# Shaping a helical minibinder against a DoxX family protein

A lone arginine stands among leucines and tyrosines on one face of this target, a DoxX family protein from the Terrabacteria group. The starting design, a 65-residue minibinder, laid two helices across that largely helical, nonpolar surface. The structures and binding outcomes described here all came from computational prediction, not from experiment.

Target sequence: MNFQKNGLSTVLSAMGVLHFVKAKTFESIVPPQLPGPARFYNFASGLWEIATGALLRRRATRGFGGASAFALFAAVWPANMYHAWIERKAGWPKKLYHIIRQPLQVLLMMYAWNIAKHEA

Starting binder: DDADDAARLFARIIALALDDDDDLPDEDQAMLIQLAAQFAASVFFLDQRRQERRERRRERREERQ

Computed backbone of the complex, before any changes:
């Protein structure tokens, strides 16, 4: 099994499971501005990540899995940008964290798009 | 191999999170886990692109033989 083609699936599957196992940890980062309880958004995200990981593992659905991953990354990116905005005056460790995450998010979306275009 | 090293690092971070103590605030733990995931996936993507370039070079060499 080629790790490069299944690497995104592995990461998403692991993160999805962690959303359920470490629910309080991941609930702590849900924006409080969102309507409804943080656990709903955490569990919904976790389920989406697990489903996307499963789609990426099958050749027949891998292209759709790439599209699903792209949509997921696009949906969470505004929350990441909001988090960066509210911490824009924080000390250098948090600034660096947010600065590094933005290019990484772009790479993740490129990865998902590449799978969707080349496997569909 | 960079992809194997990234996978091992990510697996170790997950194992530490599952082996849990309460010293690290939940927000900081979540941020570190997410960063580790982003990094591992990025390494996997970049490694894939490097391997695609190497395969094209091999194919061109074989065409010349």
């Amino acid at each position: 099994m080629n790790f490069q083609k299944n690497g995104l699936s592995t990461v998403l599957s692991a993160m999805g499971v962690l959303h359920f196992v470490k629910a309080k940890t991941f609930e702590s980062i849900v924006p409080p501005q969102l309507p409804g309880p943080a656990r709903f958004y955490n569990f919904a995200s976790g389920l989406w990540e697990i489903a996307t990981g499963a789609l990426l593992r099958r050749r027949a659905t891998r292209g759709f899995g790439g599209a699903s991953a792209f949509a997921l990354f696009a949906a969470v990116w505004p929350a990441n940008m909001y988090h960066a905005w509210i911490e824009r005056k924080a000390g250098w460790p948090k600034k660096l964290y947010h600065i590094i995450r933005q290019p990484l998010q772009v790479l993740l979306m490129m990865y998902a798009w590449n799978i969707a275009k080349h496997e569909a | 191999d960079d992809a194997d090293d990234a996978a091992r690092l990510f697996a170790r971070i997950i194992a530490l999170a599952l082996d849990d103590d309460d010293d690290l605030p939940d927000e900081d733990q979540a941020m570190l886990i997410q960063l580790a995931a982003q990094f591992a996936a990025s390494v996997f993507f970049l490694d894939q692109r490097r391997q695609e370039r190497r395969e094209r070079r091999r194919e061109r060499r074989e065409e010349r033989q």

Each design was built on the best one so far, the baseline, and compared with it. Changes were always to the binder.

## E27M, Q29L and R49F

These changes yielded a binder predicted to grip the target about as firmly as the baseline, which stayed. At the start of the second helix, binder E27 had hydrogen-bonded to target H83 while lying near the like-charged E87. Methionine removed the charge and packed on target S28 and H83. Binder L29 gave up hydrogen bonds to target K22 and T25, and F49 found no steady partner. Gains and losses may have cancelled.

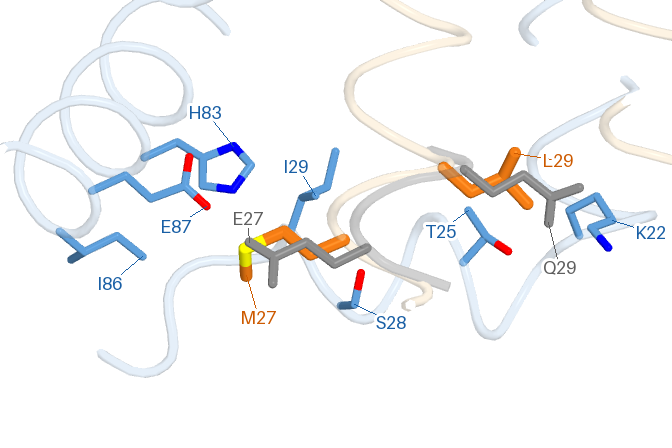
E27M and Q29L near target K22, T25, H83 and E87, with old side chains gray, new ones orange and target residues blue. These views use one predicted model apiece and draw its polar contacts as dashes; the discussion ignores those that don't recur across predictions.

## M31V, L35M and S42W

This variant reduced the predicted affinity and was set aside. Binder M31 had touched target H83 and Y97; the shorter valine reached only Y97, which M35 contacted as leucine had. Binder W42 added target L104, but the neighboring Q38 lost hold of target R101, the lone arginine, perhaps crowded by the big ring.

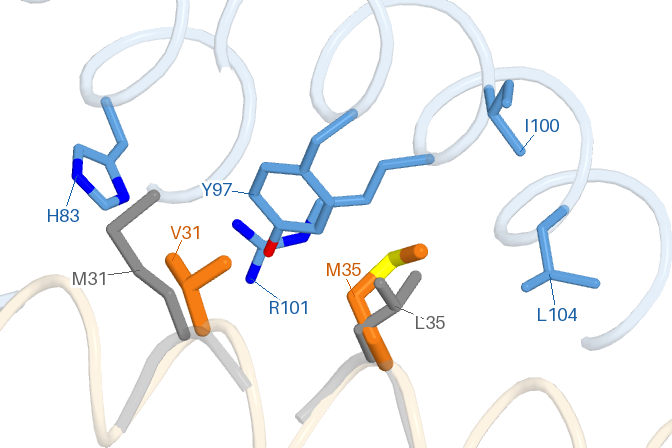
M31V and L35M with target H83, Y97 and R101.

## A17P, M31Q and Q38M

In a word, the prediction was worse. No reliable pose emerged, so the new contacts were unknown. Binder A17 had made a backbone hydrogen bond to target K22, and proline may have distorted the first helix there. The other changes made M31 polar and removed Q38's hydrogen-bonding group. The baseline stood.

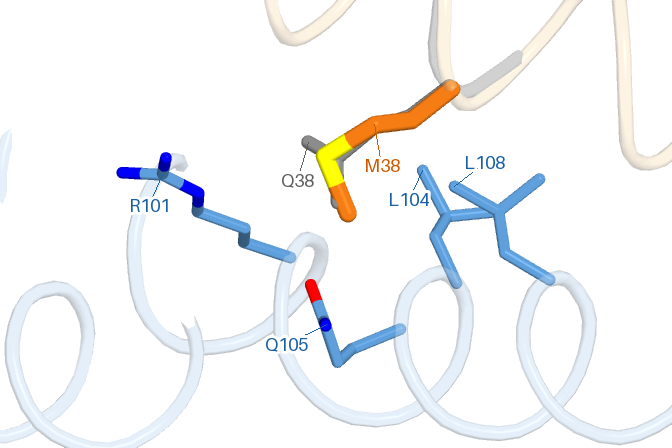
Q38M with target R101, L104, Q105 and L108.

## Q38M and F45M

Here the modelled bond with the target was weaker than in the baseline, and the pair was dropped. Binder M38 still lay against target R101 but could not replace glutamine's hydrogen bonds to R101 and Q105. Binder F45 had covered target L107, M110, Y111 and N114; methionine kept only L107 and Y111. Either loss could have mattered.

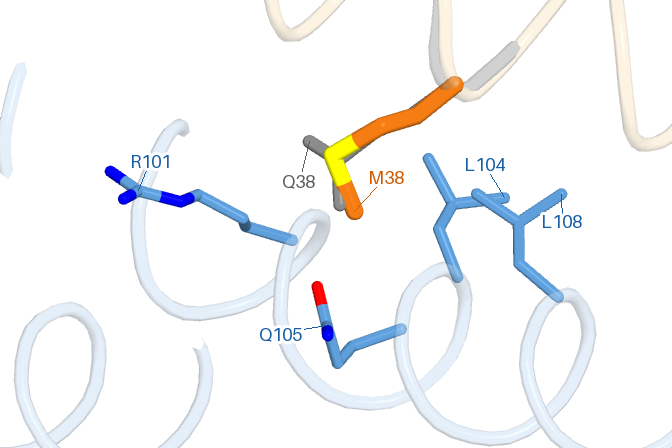
Q38M beside target R101, Q105 and L108.

## Q29N, A41M and Q51R

The resulting binder was expected to hold on about as firmly as the baseline and did not replace it. Binder A41 had only grazed a nonpolar pocket, whereas methionine reached target L8, V11, L12, F73 and L108. That filling may have been offset by lost hydrogen bonds, from binder position 29 to target K22 and T25 and from position 51 to target Q4.

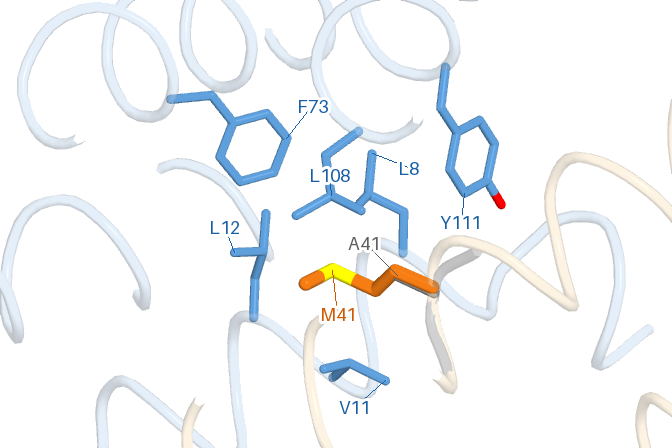
A41M among target L8, V11, L12, F73 and L108.

## E27W and L35G

This pair enhanced the predicted affinity and became the baseline. Binder W27 spread over target S28, I29, H83, I86 and E87, kept the backbone hydrogen bond to S28 and added a hydrogen bond to E87. Binder G35 nearly let go of target Y97. Methionine had also removed the charge at 27 in a design that gained nothing, so I suspect the broad ring mattered, though neither change was tested alone.

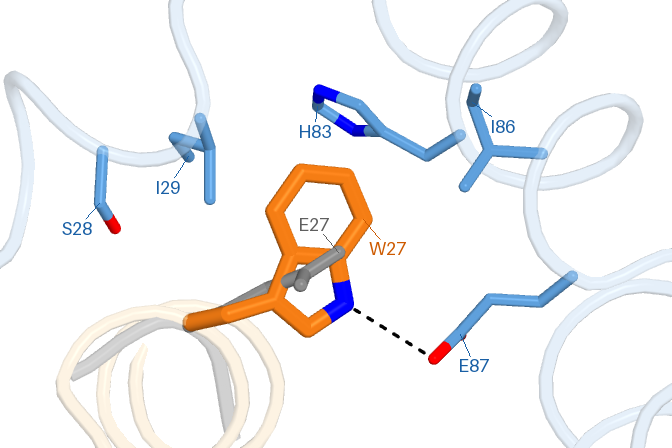
E27W with target S28, I29, H83, I86 and E87.

## D28N and F45H

The short verdict from the prediction was much worse, with no trustworthy pose, and both changes were discarded. Binder D28, though near target E87, had formed a salt bridge with target K94 that asparagine cannot make. Binder F45 had rested on target L107, M110 and Y111, a greasy patch probably ill suited to the smaller, more polar histidine.

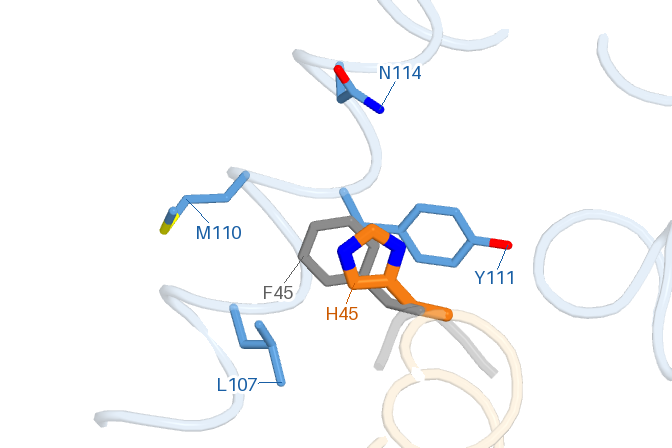
F45H with target L107, M110, Y111 and N114.

## D1S, A11F and A41F

In this variant the computed bond was stronger than in the baseline, and all three changes were carried forward. Binder F41 filled the pocket of target L8, V11, L12, F73 and L108. On the first helix, F11 reached target F3, T10 and A14, where alanine had made no lasting contact, while S1 merely brushed target Q4. Burying two more rings plausibly explained the gain.

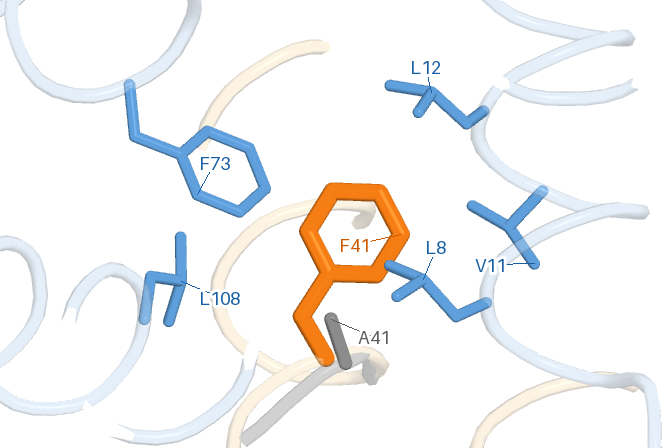
A41F among target L8, V11, L12, F73 and L108.

## I14V, Q38E and S42A

These gave a binder predicted to grip more firmly, and it became the baseline. Binder E38 exchanged glutamine's hydrogen bonds to target R101 and Q105 for a salt bridge with R101. Binder V14 still touched target L18, and A42, like serine, only skimmed target L104, L107 and L108. The charge pair was the likeliest cause, though it was not isolated.

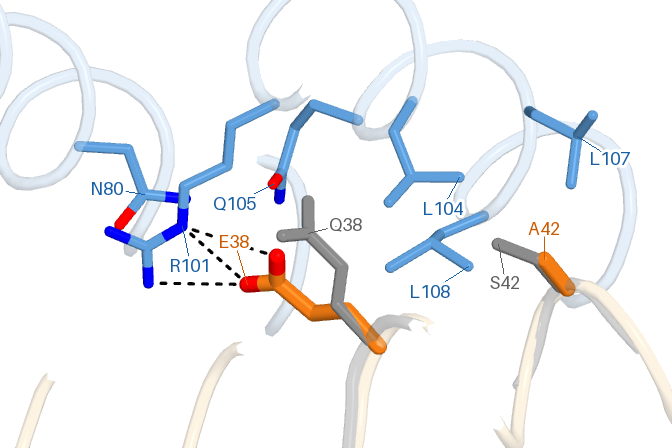
Q38E and S42A with target R101, L104, Q105, L107 and L108.

## L18E, D26E and F41M

Predicted affinity fell with this variant, so the baseline was kept. Binder L18 had packed against target K22, which glutamate hardly touched. Binder E26 kept the hydrogen bond to target T25, but Q29 lost its own. Binder M41 met the same pocket residues as phenylalanine; a flexible chain may have filled the space less well, although the contacts did not show it.

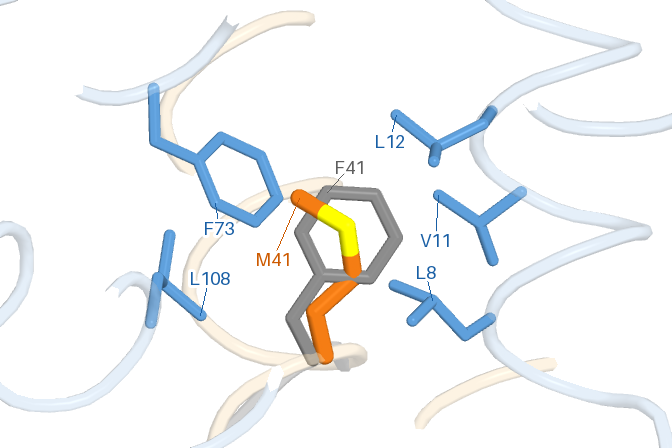
F41M among target L8, V11, L12, F73 and L108.

## L18Y, D26S and A30L

Put briefly, this design was predicted to be far worse, and it was dropped. Binder Y18 shifted from target K22 to V21, and S26 lost the hydrogen bond to target T25. Binder L30 met the same T25, F26 and I29 on the target as alanine had. Its bulk may have pushed the helix away, since binder W27 and Q29 also lost hydrogen bonds.

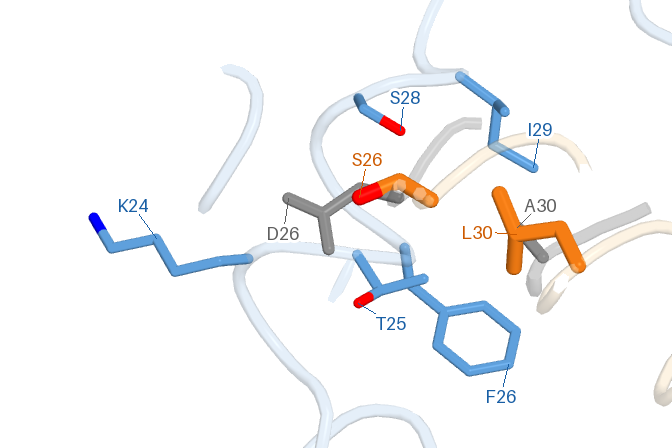
A30L and D26S with target T25, F26, S28 and I29.

## S1E, I33V and E52F

The modelled bond was much weaker than in the baseline, which remained. At the binder's N-terminus, glutamate lost the hydrogen bond that serine had by then formed with target Q4. Binder V33 kept target M15 but traded F26 for L18, and F52 swapped a hydrogen bond to target N114 for packing on H118. These modest shifts did not readily explain so large a drop.

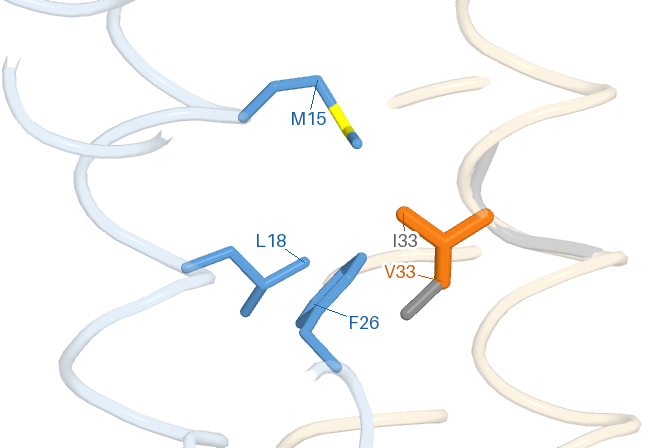
I33V with target M15, L18 and F26.

## A3L, D4N and D26W

This binder was predicted to grip far less firmly and was not kept. Binder L3 added contact with target F3, but N4 lost the hydrogen bond to that residue's backbone. Binder W26 lay on target K24 and T25 without aspartate's hydrogen bond, and W27 came off target I29 and H83. The second tryptophan may have displaced the first.

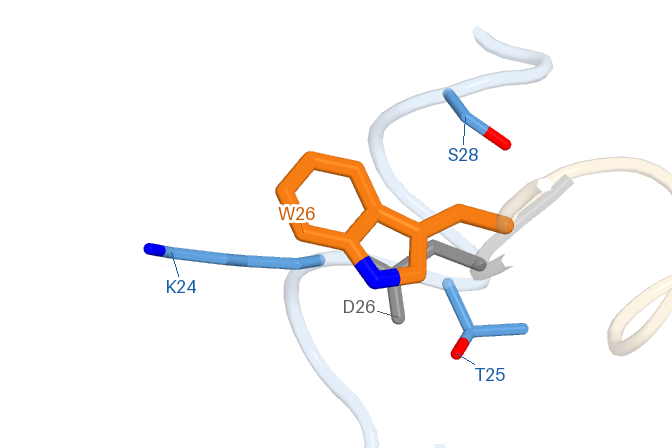
D26W with target K24, T25 and S28.

## A7G and Q29H

Together these raised the predicted affinity and formed the new baseline. Oddly, both loosened their own contacts: binder G7 only grazed target F3, and H29 gave up hydrogen bonds to target K22 and T25. Elsewhere, binder F44 gained target F3 and D26 gained target K24, while A17 lost its bond to K22. The helices may have settled differently, but the contacts offered no clear explanation.

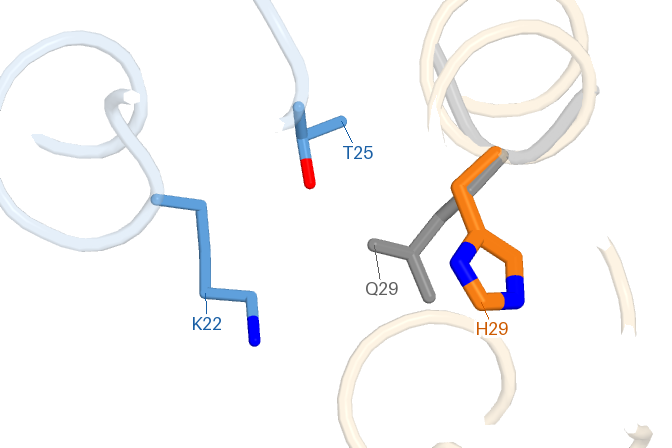
Q29H beside target K22 and T25.

## F41Y and E52S

One word covered this prediction, neutral, and the baseline stayed. Binder Y41 touched the same pocket residues as phenylalanine, suggesting room for a hydroxyl on the ring. Binder E52 had by then been only brushing target N114, so serine's lack of contact probably cost little.

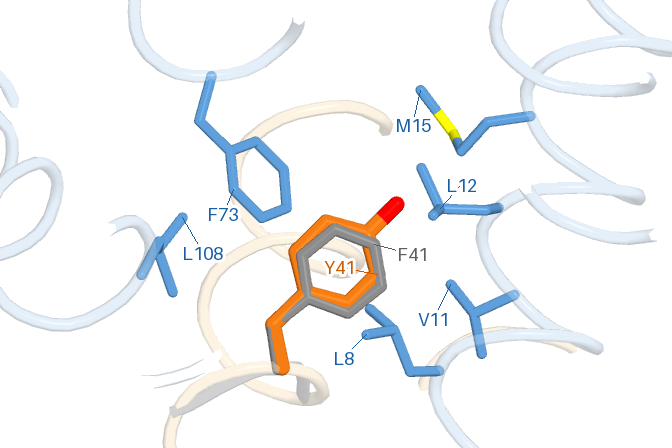
F41Y among target L8, V11, L12, F73 and L108.

## D4K and W27I

The computed bond was far weaker in this variant, which was set aside. Binder I27 still touched target H83, I86 and E87, but lost I29 and the hydrogen bonds to S28 and E87. Binder K4 lost the hydrogen bond to the backbone of target F3. Two separate parts of the interface had loosened, and either could have been responsible.

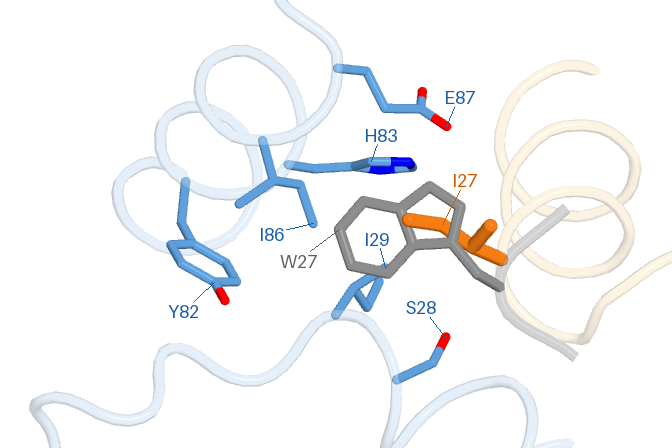
W27I with target S28, I29, H83, I86 and E87.

## W27H and E52S

This pair yielded a binder expected to hold the target much less firmly, leaving the baseline in place. Binder H27 kept target S28 and I29 and hydrogen-bonded to H83, but did not reach I86 or E87. Binder S52 again had no steady partner. Since E52S had appeared in a neutral design, the smaller ring at 27 was the probable cause.

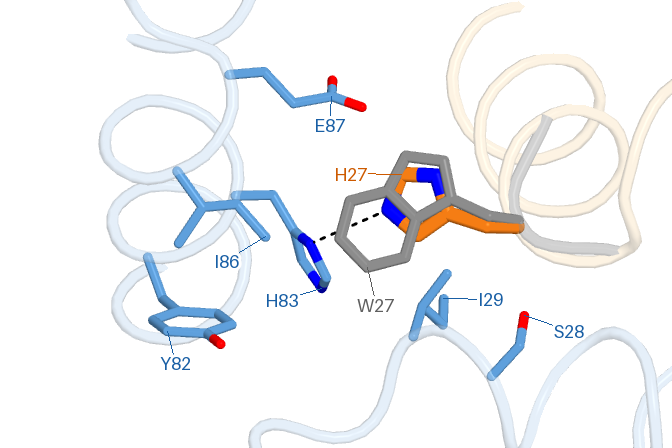
W27H with target S28, I29, H83, I86 and E87.

## W27V, F41V and R49L

The variant sharply reduced predicted affinity and was discarded. Binder V27 retained only target S28, and V41 picked up target Y111 but fell short of L12 and F73 in the pocket. Binder L49 lost only a glancing contact with target N114. Shrinking two large rings probably left both surfaces poorly covered.

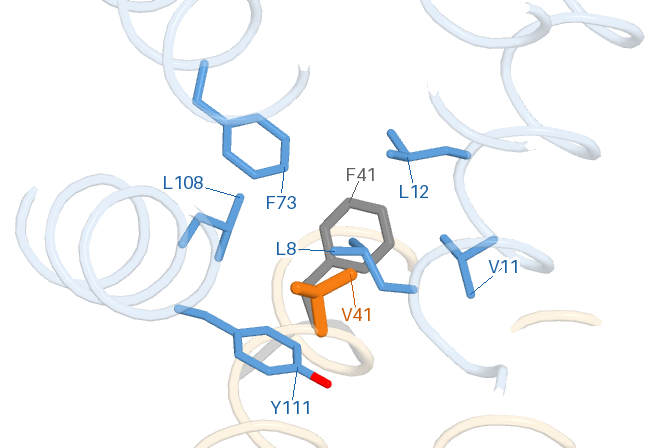
F41V among target L8, V11, L12, F73, L108 and Y111.

## A3Y and F44E

Summed up, the prediction was far worse, and the baseline held. Binder F44 had packed on target F3, G7, L8, V11 and Y111. Glutamate kept G7 and Y111 and hydrogen-bonded to the L8 backbone, but likely paid for placing a charge on a nonpolar surface. Binder Y3 lost target Q4, and the hydrogen bonds from binder S1 and D4 disappeared too.

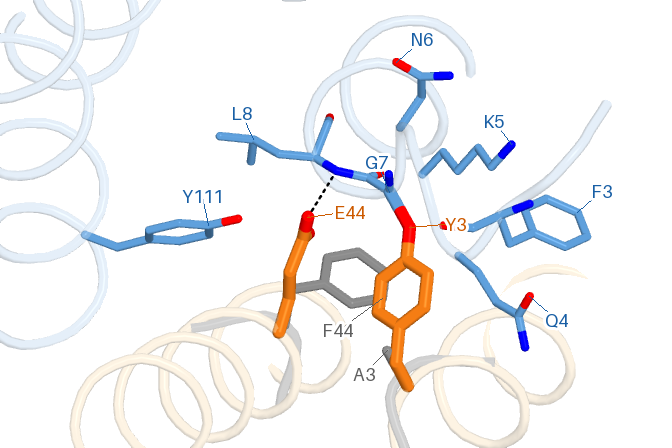
F44E and A3Y with target F3, Q4, G7, L8 and Y111.

## The best design

The best design carried D1S, A7G, A11F, I14V, E27W, Q29H, L35G, Q38E, A41F and S42A. It was predicted to bind far better than the start, with a confidently modelled interface.

Final binder: SDADDAGRLFFRIVALALDDDDDLPDWDHAMLIQGAAEFAFAVFFLDQRRQERRERRRERREERQ

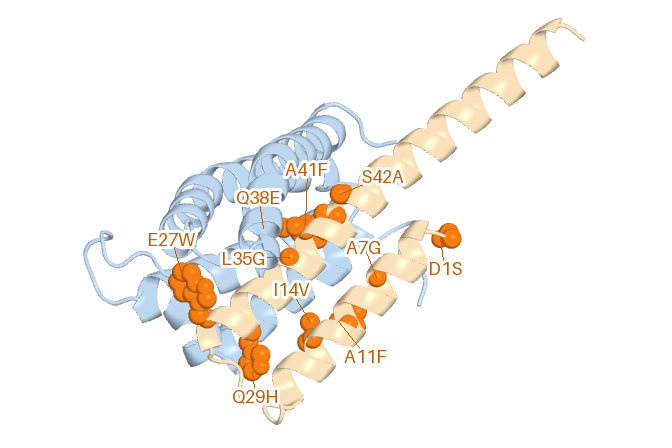
The whole final complex, with the target pale blue, the binder pale orange and side chains that differ from the start as orange spheres.

## What this target wants

Changes always came in groups, so these preferences are inferences. The predictions favored large rings along the binder's second helix: tryptophan at 27 across target I29, H83, I86 and E87; phenylalanine or tyrosine at 41 in the pocket around target L12 and F73; and phenylalanines at 44 and 45 flanking target Y111. On the first helix, they favored phenylalanine at 11 against target F3, T10 and A14.

Around that core, they favored glutamate at binder position 38 to pair with target R101, aspartates at 4, 26 and 28 for the target's F3 backbone, T25 and K94, methionine at 31 against target H83 and Y97, and small side chains at 30 and 42.

The predictions argued against smaller residues at binder position 27, nonaromatic ones at 41, polar ones at 44 and 45, and added bulk at 26 or 30, close to the tryptophan.